# Fitting a minibinder to a Campylobacterota serine hydrolase

The covered surface of the target, a serine hydrolase family protein from Campylobacterota, consisted mainly of a helix, a neighboring strand and their flanking loops. A 72-residue minibinder laid its first helix across this patch and paired a short strand with the target's. All structures and changes in binding were computed, not measured.

Target sequence: MKKVLIVHGWGGSDYPHWQSWLAGEIAKDYGCVYFLKFSDVDNPTKATWSKELLNAMDDFNPDIVICHSVANTLWFHLANEQKLKKVQKLFLVAPPSMDTHIKELNEFFPCKSPTELYAQDAILVGSSNDPYMDESELLRLQAELGIEMKLLQNAGHINADSNFGKWEWLLSEVKISYKI

Starting binder sequence: MDEELRDKFIEEFIRLSHELGLSGVYPGDIKIPIEDLAKVANKDPENAEESFKKIEAFVRKYRKKFEERRRR

Predicted complex (target, then binder):
């Protein structure tokens, strides 16, 4: 059974966010899942969140990692710092602009796209109208990372506010990875 | 085990864990006190507070168990 790590972004991904739903679906399917809860979700620091993610990686040793929003940015920083271990599958969901200007997130930006993702396989999942990432920058990020992308039309930031509580497509993709 | 009750417990456990600021780790084979969860989920007022305390104690115990398996 493959191990799944779910990594939330700014403000957390408590119910009814799709990350909370996904953790529940994996656990109900007798899967092995770690739904990480960072400290200070509304006022994150890069140092603390880096430590907490790296501790979770060491303690859980996941095969599959699923990042939402600024969790993607954190992954990219740790990749650039060469602090990550290679995982089997990486889902990069709704990354914000690499030069985001939000006061509470100023320690995370600017961010440089990494040349090594520390994943055997990776997929970028974005939205055509994400208020935190325009489509032209998303396409440029995809090209820099050199990975496949699923582009959703009009999915907002792919969060609870844009009606992403249940997300059967993602569950299906993750099940392919953890059931073997 | 009653799969509907198990599923309902898992949903409540995940929500409660994150509301308490706890990371939820579910190794797939963990036994769960389904009768206590069913009382909470069905809003049994005679037993709701006791069942909530058991779920809270379970969440706290589960977190401690994960920390003890932590690699050094």
């Amino acid at each position: 059974m493959k191990k799944v790590l779910i990594v939330h972004g700014w403000g957390g991904s408590d119910y009814p966010h799709w990350q909370s739903w996904l953790a529940g679906e994996i656990a109900k399917d007798y899967g092995c899942v770690y739904f990480l809860k960072f400290s200070d979700v509304d006022n994150p620091t890069k140092a603390t969140w880096s430590k907490e993610l790296l501790n979770a990686m060491d303690d859980f040793n996941p095969d599959i990692v699923i990042c939402h929003s600024v969790a993607n940015t954190l992954w990219f920083h740790l990749a650039n710092e060469q602090k990550l271990k290679k995982v089997q599958k990486l889902f990069l969901v709704a990354p914000p602009s690499m030069d985001t200007h939000i006061k509470e997130l100023n320690e995370f930006f600017p961010c440089k796209s990494p040349t090594e993702l520390y994943a055997q396989d990776a997929i970028l999942v974005g939205s055509s109208n994400d208020p935190y990432m325009d489509e032209s920058e998303l396409l440029r990020l995809q090209a820099e990372l050199g990975i496949e992308m699923k582009l959703l039309q009009n999915a907002g930031h792919i969060n609870a506010d844009s009606n992403f509580g249940k997300w059967e497509w993602l569950l299906s993709e993750v099940k392919i990875s953890y059931k073997i | 085990m009653d799969e509907e009750l198990r599923d309902k417990f898992i949903e409540e456990f995940i929500r409660l864990s994150h509301e308490l600021g706890l990371s939820g780790v579910y190794p797939g084979d963990i036994k769960i006190p389904i009768e206590d969860l069913a009382k909470v989920a069905n809003k049994d007022p005679e037993n709701a507070e006791e069942s909530f305390k058991k779920i809270e104690a379970f969440v706290r115990k589960y977190r401690k168990k994960f920390e003890e398996r932590r690699r050094r």

Each design was built on, and compared with, the best so far, called the reference. Residues belong to the binder unless marked as the target's.

## I10W

In simulations of the complex, the I10W variant was predicted to bind far less favorably than the starting reference. Ile10 had rested against target Ala27 and Lys28, and the variant had no reliable pose. Tryptophan's ring was probably too bulky to fit between the helices.

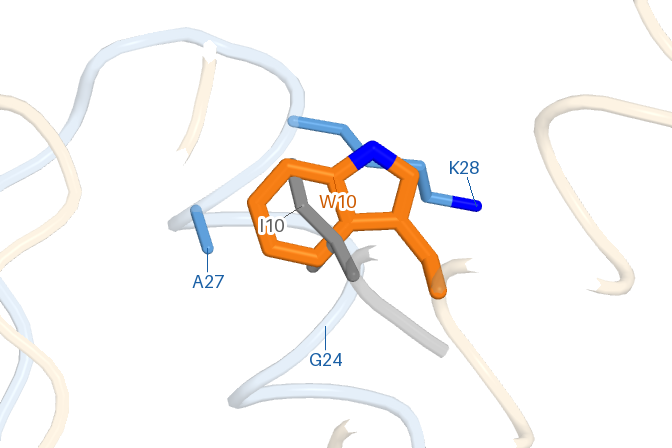
I10W is shown with the old side chain in gray, the new in orange, and target Gly24, Ala27 and Lys28 in blue. Only one of the repeated predictions is pictured each time, with dashes for its possible hydrogen bonds; the text goes by what most predictions agree on, which may be fewer bonds.

## E3R/R6P/Y26G

E3R/R6P/Y26G produced much weaker predicted binding, with uncertain placement. Glu3 had hydrogen-bonded to target Tyr30, and Arg6 to the backbone of target Ala27 and Lys28. Tyr26 had covered target Ala27 and paired its backbone with target Val33. Proline can disrupt a helix and glycine can loosen a strand, but no single replacement could be blamed.

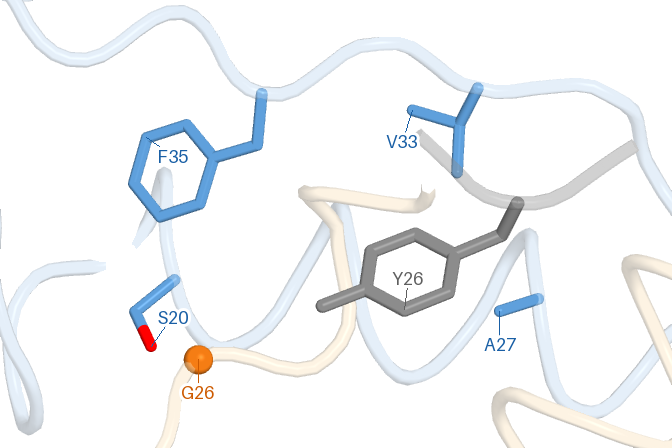
Y26G is overlaid on the reference pose near target Ala27, Val33 and Phe35.

## I14L

With I14L in place, modelled binding was far weaker than for the reference. Ile14 had nestled against target Ala23 and Phe35, while leucine's contacts could not be established. These side chains are equal in size and similarly hydrophobic, so the position of the branch probably mattered.

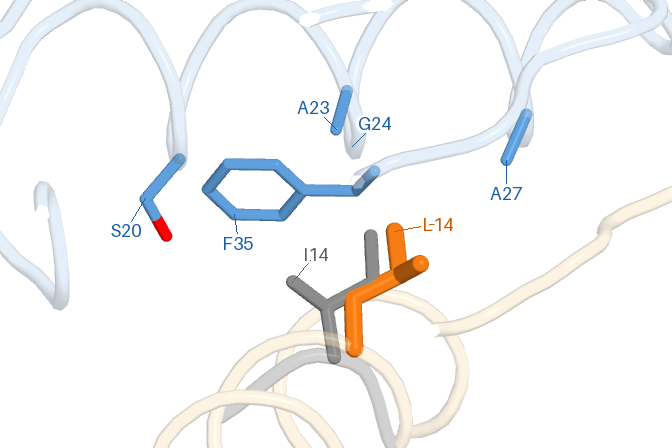
I14L appears with target Ala23, Gly24, Ala27 and Phe35.

## I10F/Y26L/P27S

The I10F/Y26L/P27S form was predicted to grip the target much less tightly, and gave no dependable pose. Ile10 and Tyr26 had both met target Ala27, while Pro27, in a loop, only grazed target Gly31 and Cys32. Phenylalanine may have crowded position 10, as suspected for tryptophan, though the other replacements could also have contributed.

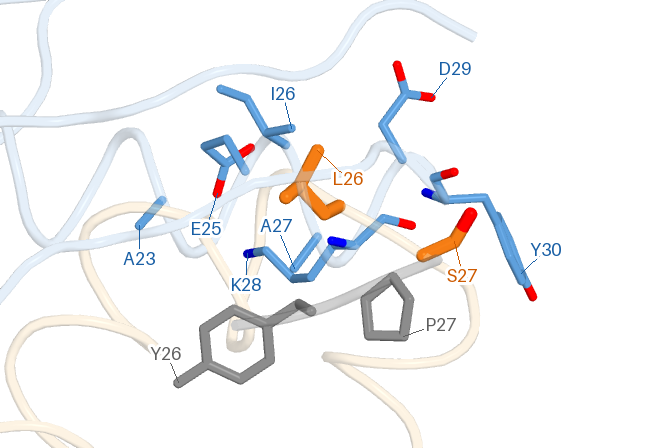
Y26L and P27S are overlaid on the reference pose near target Ala27, Lys28 and Tyr30.

## G21Q

With G21Q, computed binding came out far weaker, and the binder's position was unresolved. Gly21 had only brushed target Lys37, so its contacts did not explain the loss. The loop may need a backbone bend that glycine adopts most easily.

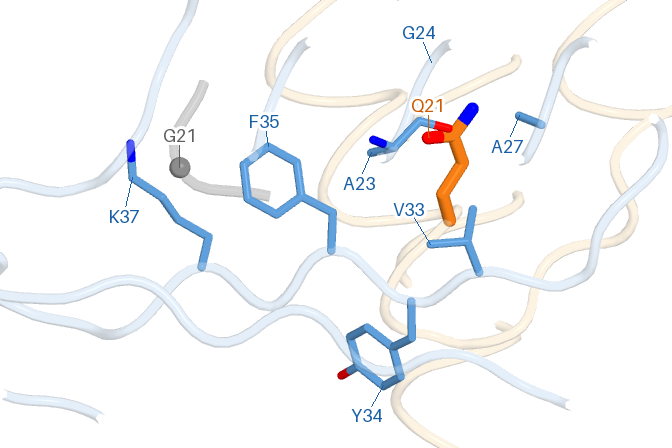
G21Q is superimposed on the reference pose with target Tyr34, Phe35 and Lys37.

## I14V/H18Q/I32G

In simulations, the I14V/H18Q/I32G variant was predicted to bind less favorably than the reference and lacked a trustworthy pose. His18, on the first helix, had lain against target Phe35 and Lys37, hydrogen-bonding with both and with target Asp14. Glutamine lacks its ring, and valine shortened position 14, so packing may have suffered. Ile32 had made no lasting target contact.

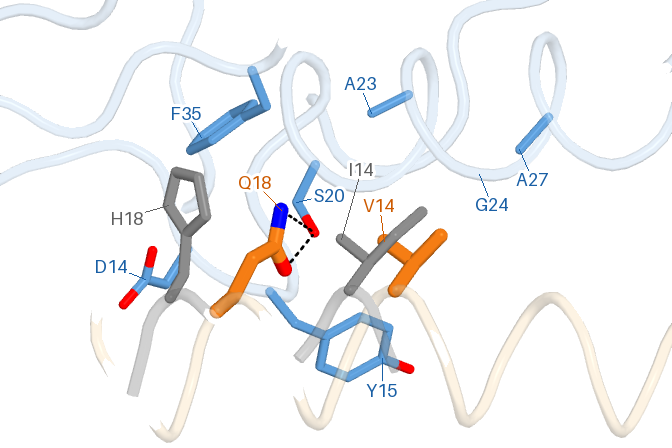
H18Q and I14V are shown with target Asp14, Ala23 and Phe35.

## D7I/E11I/R70V

D7I/E11I/R70V gave weaker predicted binding and no well-defined complex. Asp7 had touched target Lys28, Glu11 had formed a salt bridge with it, and Arg70, on the second helix, had bridged to target Asp59. Hydrophobic replacements cannot pair with these charges, which plausibly contributed.

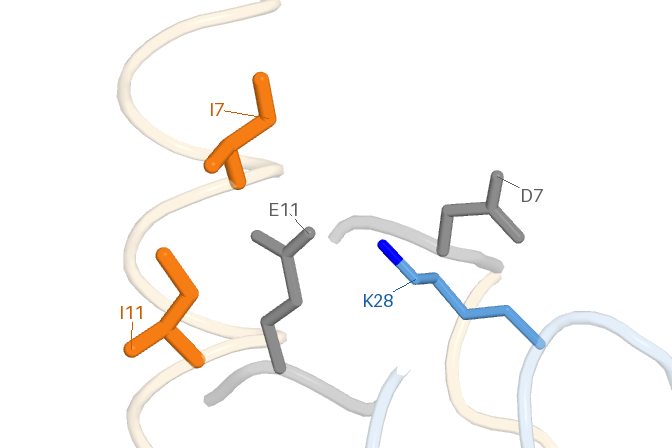
E11I and D7I are overlaid on the reference pose beside target Lys28.

## H18N

With H18N in place, binding was expected to be far weaker, and the starting design remained the reference. The new contacts were uncertain. Asparagine can hydrogen-bond, but may be too small to reach target Asp14 while covering target Phe35 as histidine had.

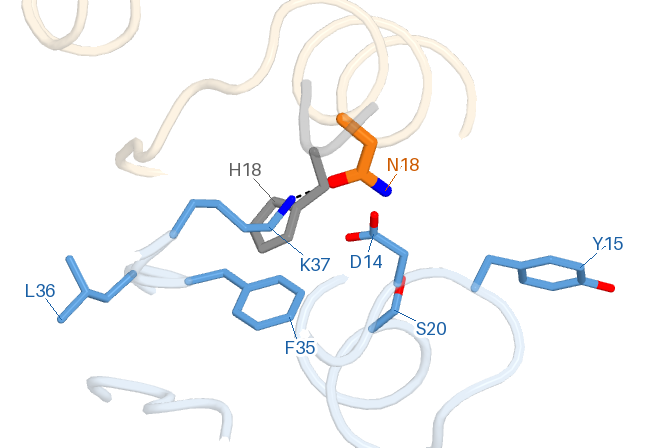
H18N appears with target Asp14, Phe35 and Lys37.

## G24A/K31E/L37F

The G24A/K31E/L37F form was predicted to grip the target more tightly and became the reference. Ala24 kept the strand's backbone hydrogen bond to target Phe35, and loop positions 31 and 37 had no steady target contact before or after. Elsewhere, Ile10 gained contact with target Gly24, Tyr26 reached target Tyr30 and Gly31, and Glu11 no longer sat near the like charge of target Glu25. Alanine may have stiffened the strand, but its effect was not isolated.

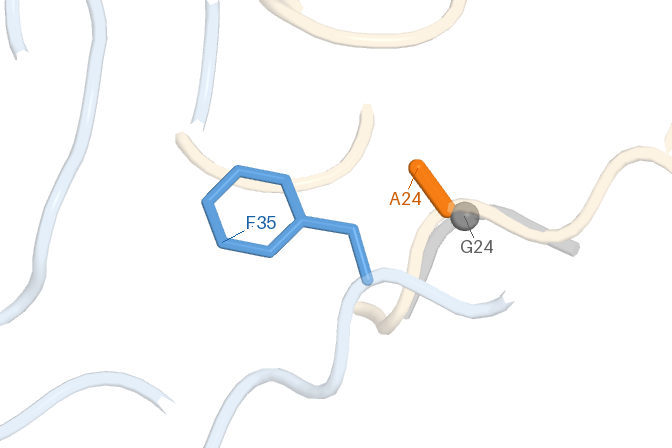
G24A is shown beside target Phe35.

## I14E

With I14E, predicted binding came out far weaker than for the new reference, with no reliable placement. A carboxylate probably could not repay the cost of shedding water to take isoleucine's place against target Ala23 and Phe35.

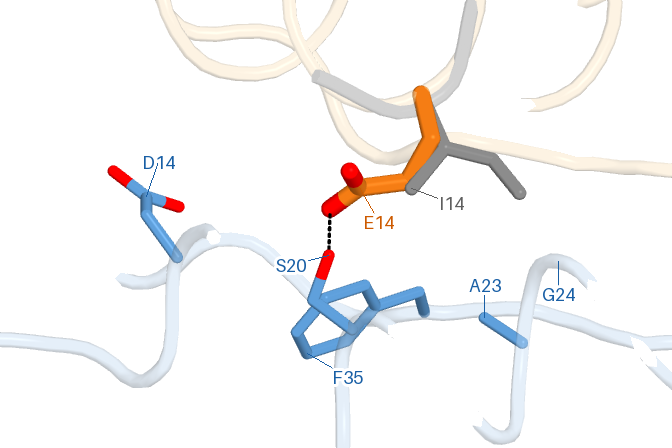
I14E appears with target Ser20, Ala23 and Phe35.

## L22A

In simulations, the L22A variant was predicted to bind about as favorably as the reference and was not kept. Both side chains merely skimmed target Lys37 from the loop. Contacts lost elsewhere, including Ile10 with target Gly24 and Tyr26 with target Gly31, apparently mattered little.

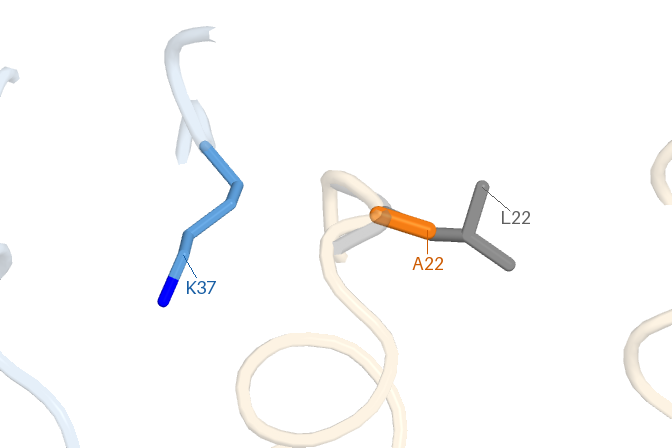
L22A is shown near target Lys37.

## R70N

R70N left computed binding essentially unaltered, and the reference stood. Arg70 had leaned on target Asp59, which asparagine hardly reached, while His18 gained packing against target Asp14. The arginine contact seemed dispensable.

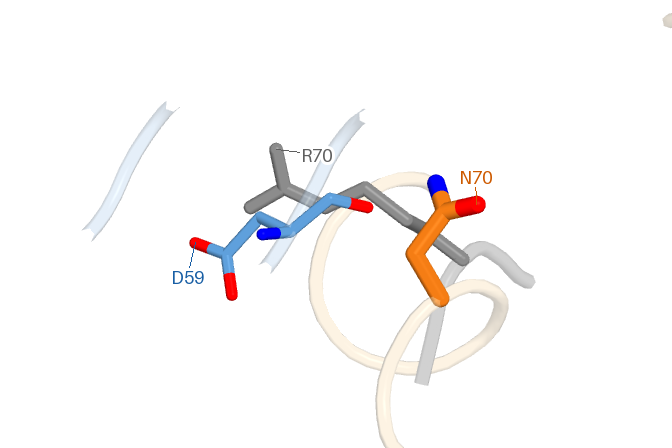
R70N appears near target Asp59, with the old binder overlaid on the new pose.

## E3Q/E19F/R70D

With E3Q/E19F/R70D in place, modelled binding was about the same, and the design was not retained. Gln3 lost the hydrogen bond to target Tyr30, Asp70 made no steady contact, and position 19 still only grazed target Asp14. These positions appeared peripheral.

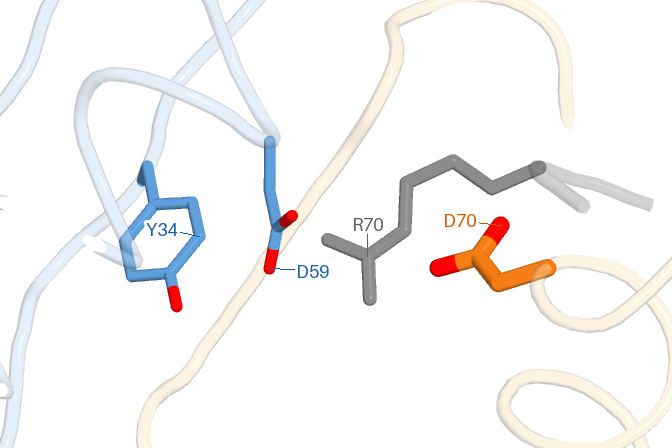
R70D is shown with target Tyr34 and Asp59.

## R15K

The R15K form was predicted to hold the target more tightly and became the reference. Lysine kept the positive charge on the first helix and lay against target Tyr15, as arginine had. Arg70 lost its contact with target Asp59. These contacts did not explain the gain.

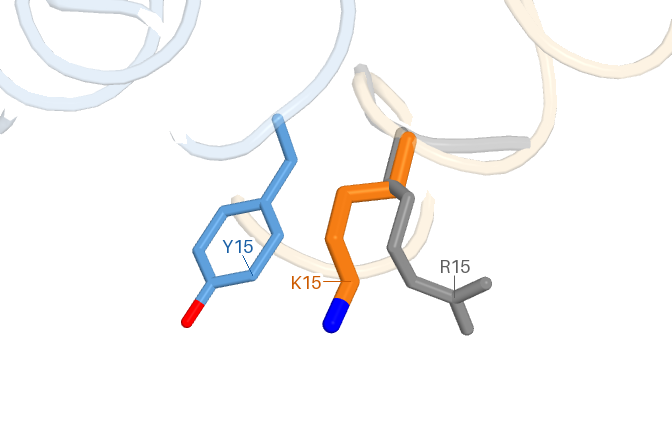
R15K appears beside target Tyr15.

## I14V/H18I/K64E

With I14V/H18I/K64E, computed binding came out far weaker than for the reference. Val14 touched target Gly24 instead of target Ala23 and Phe35. Ile18 met target Asp14, Ser20 and Phe35 and kept the backbone bond to target Lys37, but histidine's side-chain hydrogen bonds were gone. Position 64 stayed clear of the target, making the first-helix replacements the likelier causes.

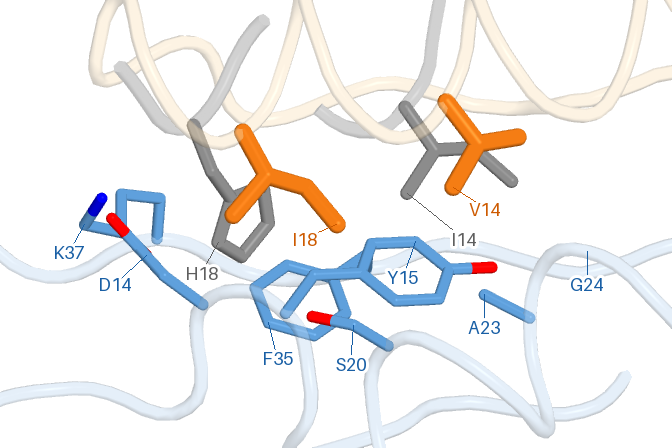
H18I and I14V are shown with target Asp14, Ala23, Gly24 and Phe35.

## A24K

In simulations, the A24K variant was predicted to bind far less favorably. The backbone hydrogen bond to target Phe35 disappeared, leaving Lys24 only glancing contact with target Val33 and Tyr34. The long, charged side chain probably could not be accommodated while the strands stayed paired there.

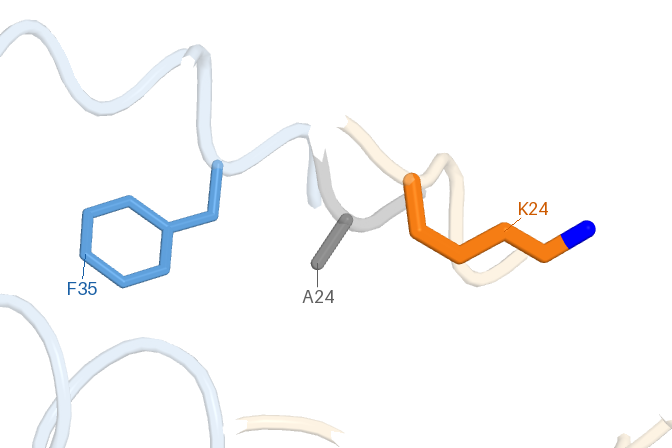
A24K appears with target Phe35.

## A24G/D29L/S51N

A24G/D29L/S51N produced much weaker predicted binding. Gly24 retained the backbone bond to target Phe35, Leu29 lost aspartate's faint contacts with target Met1 and Tyr30, and position 51 remained off the interface. Ile10 lost contact with target Gly24, although L22A had tolerated that. The result fitted a preference for alanine at position 24 without proving it.

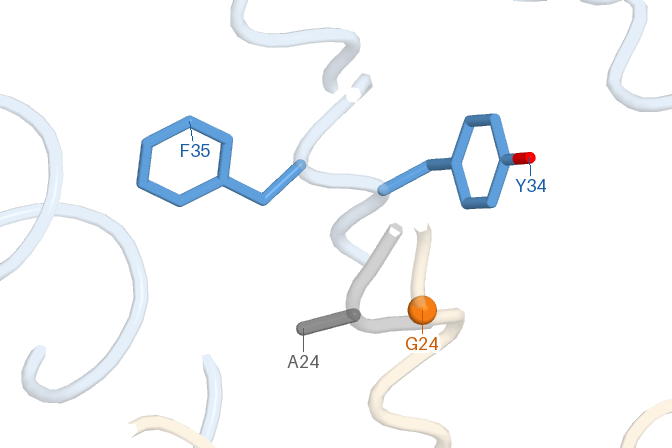
A24G is shown with target Tyr34 and Phe35.

## E11D/V25I/Y26R

With E11D/V25I/Y26R in place, modelled binding was weaker than for the reference. Asp11 kept the salt bridge to target Lys28 but lost the packing against it, and Ile25 met target Tyr34 as valine had. Arg26 preserved the backbone bond to target Val33 but no longer covered target Ala27. Reduced packing at position 11 or 26 was a plausible cause.

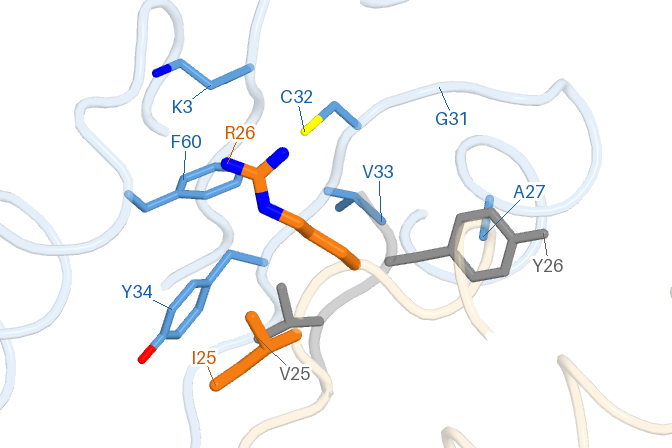
Y26R and V25I appear with target Ala27, Val33 and Tyr34.

## The resulting binder

The best design carried R15K/G24A/K31E/L37F. It was predicted to bind far better than the start, with a confidently modelled interface that also placed Asn42 against target Glu52.

Final binder sequence: MDEELRDKFIEEFIKLSHELGLSAVYPGDIEIPIEDFAKVANKDPENAEESFKKIEAFVRKYRKKFEERRRR

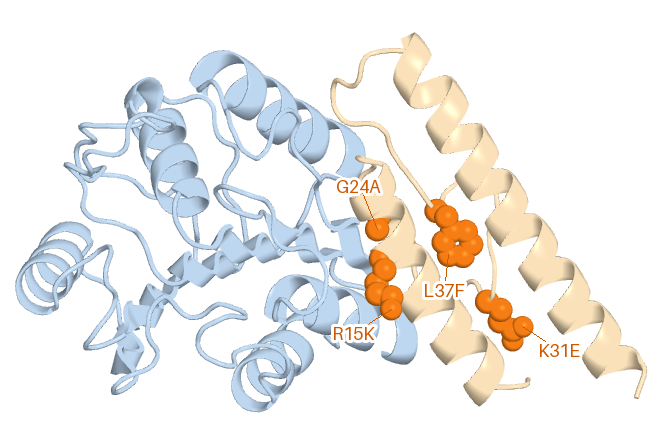
The whole complex shows the target in pale blue, the binder in pale orange, and the side chains changed from the start as orange spheres.

## What this target wants from a binder

The predictions favored a closely fitted helix, with isoleucine at position 10 against target Ala27 and Lys28, and at position 14 against target Ala23 and Phe35. At position 18 they favored histidine, which combined ring packing with hydrogen bonds, and at position 15 lysine over arginine. An acidic residue at position 11 suited target Lys28, though that position was only varied in combination.

Along the strand, they favored backbone pairing with target Val33 and Phe35, through a small residue at position 24, probably best alanine, followed by hydrophobic Val25 and aromatic Tyr26. Positions 3, 19, 22 and 70 tolerated some change. The replacements to avoid were a bulky ring at position 10, altered branching or an acid at 14, a long charged side chain at 24, and the loss of His18 or Gly21.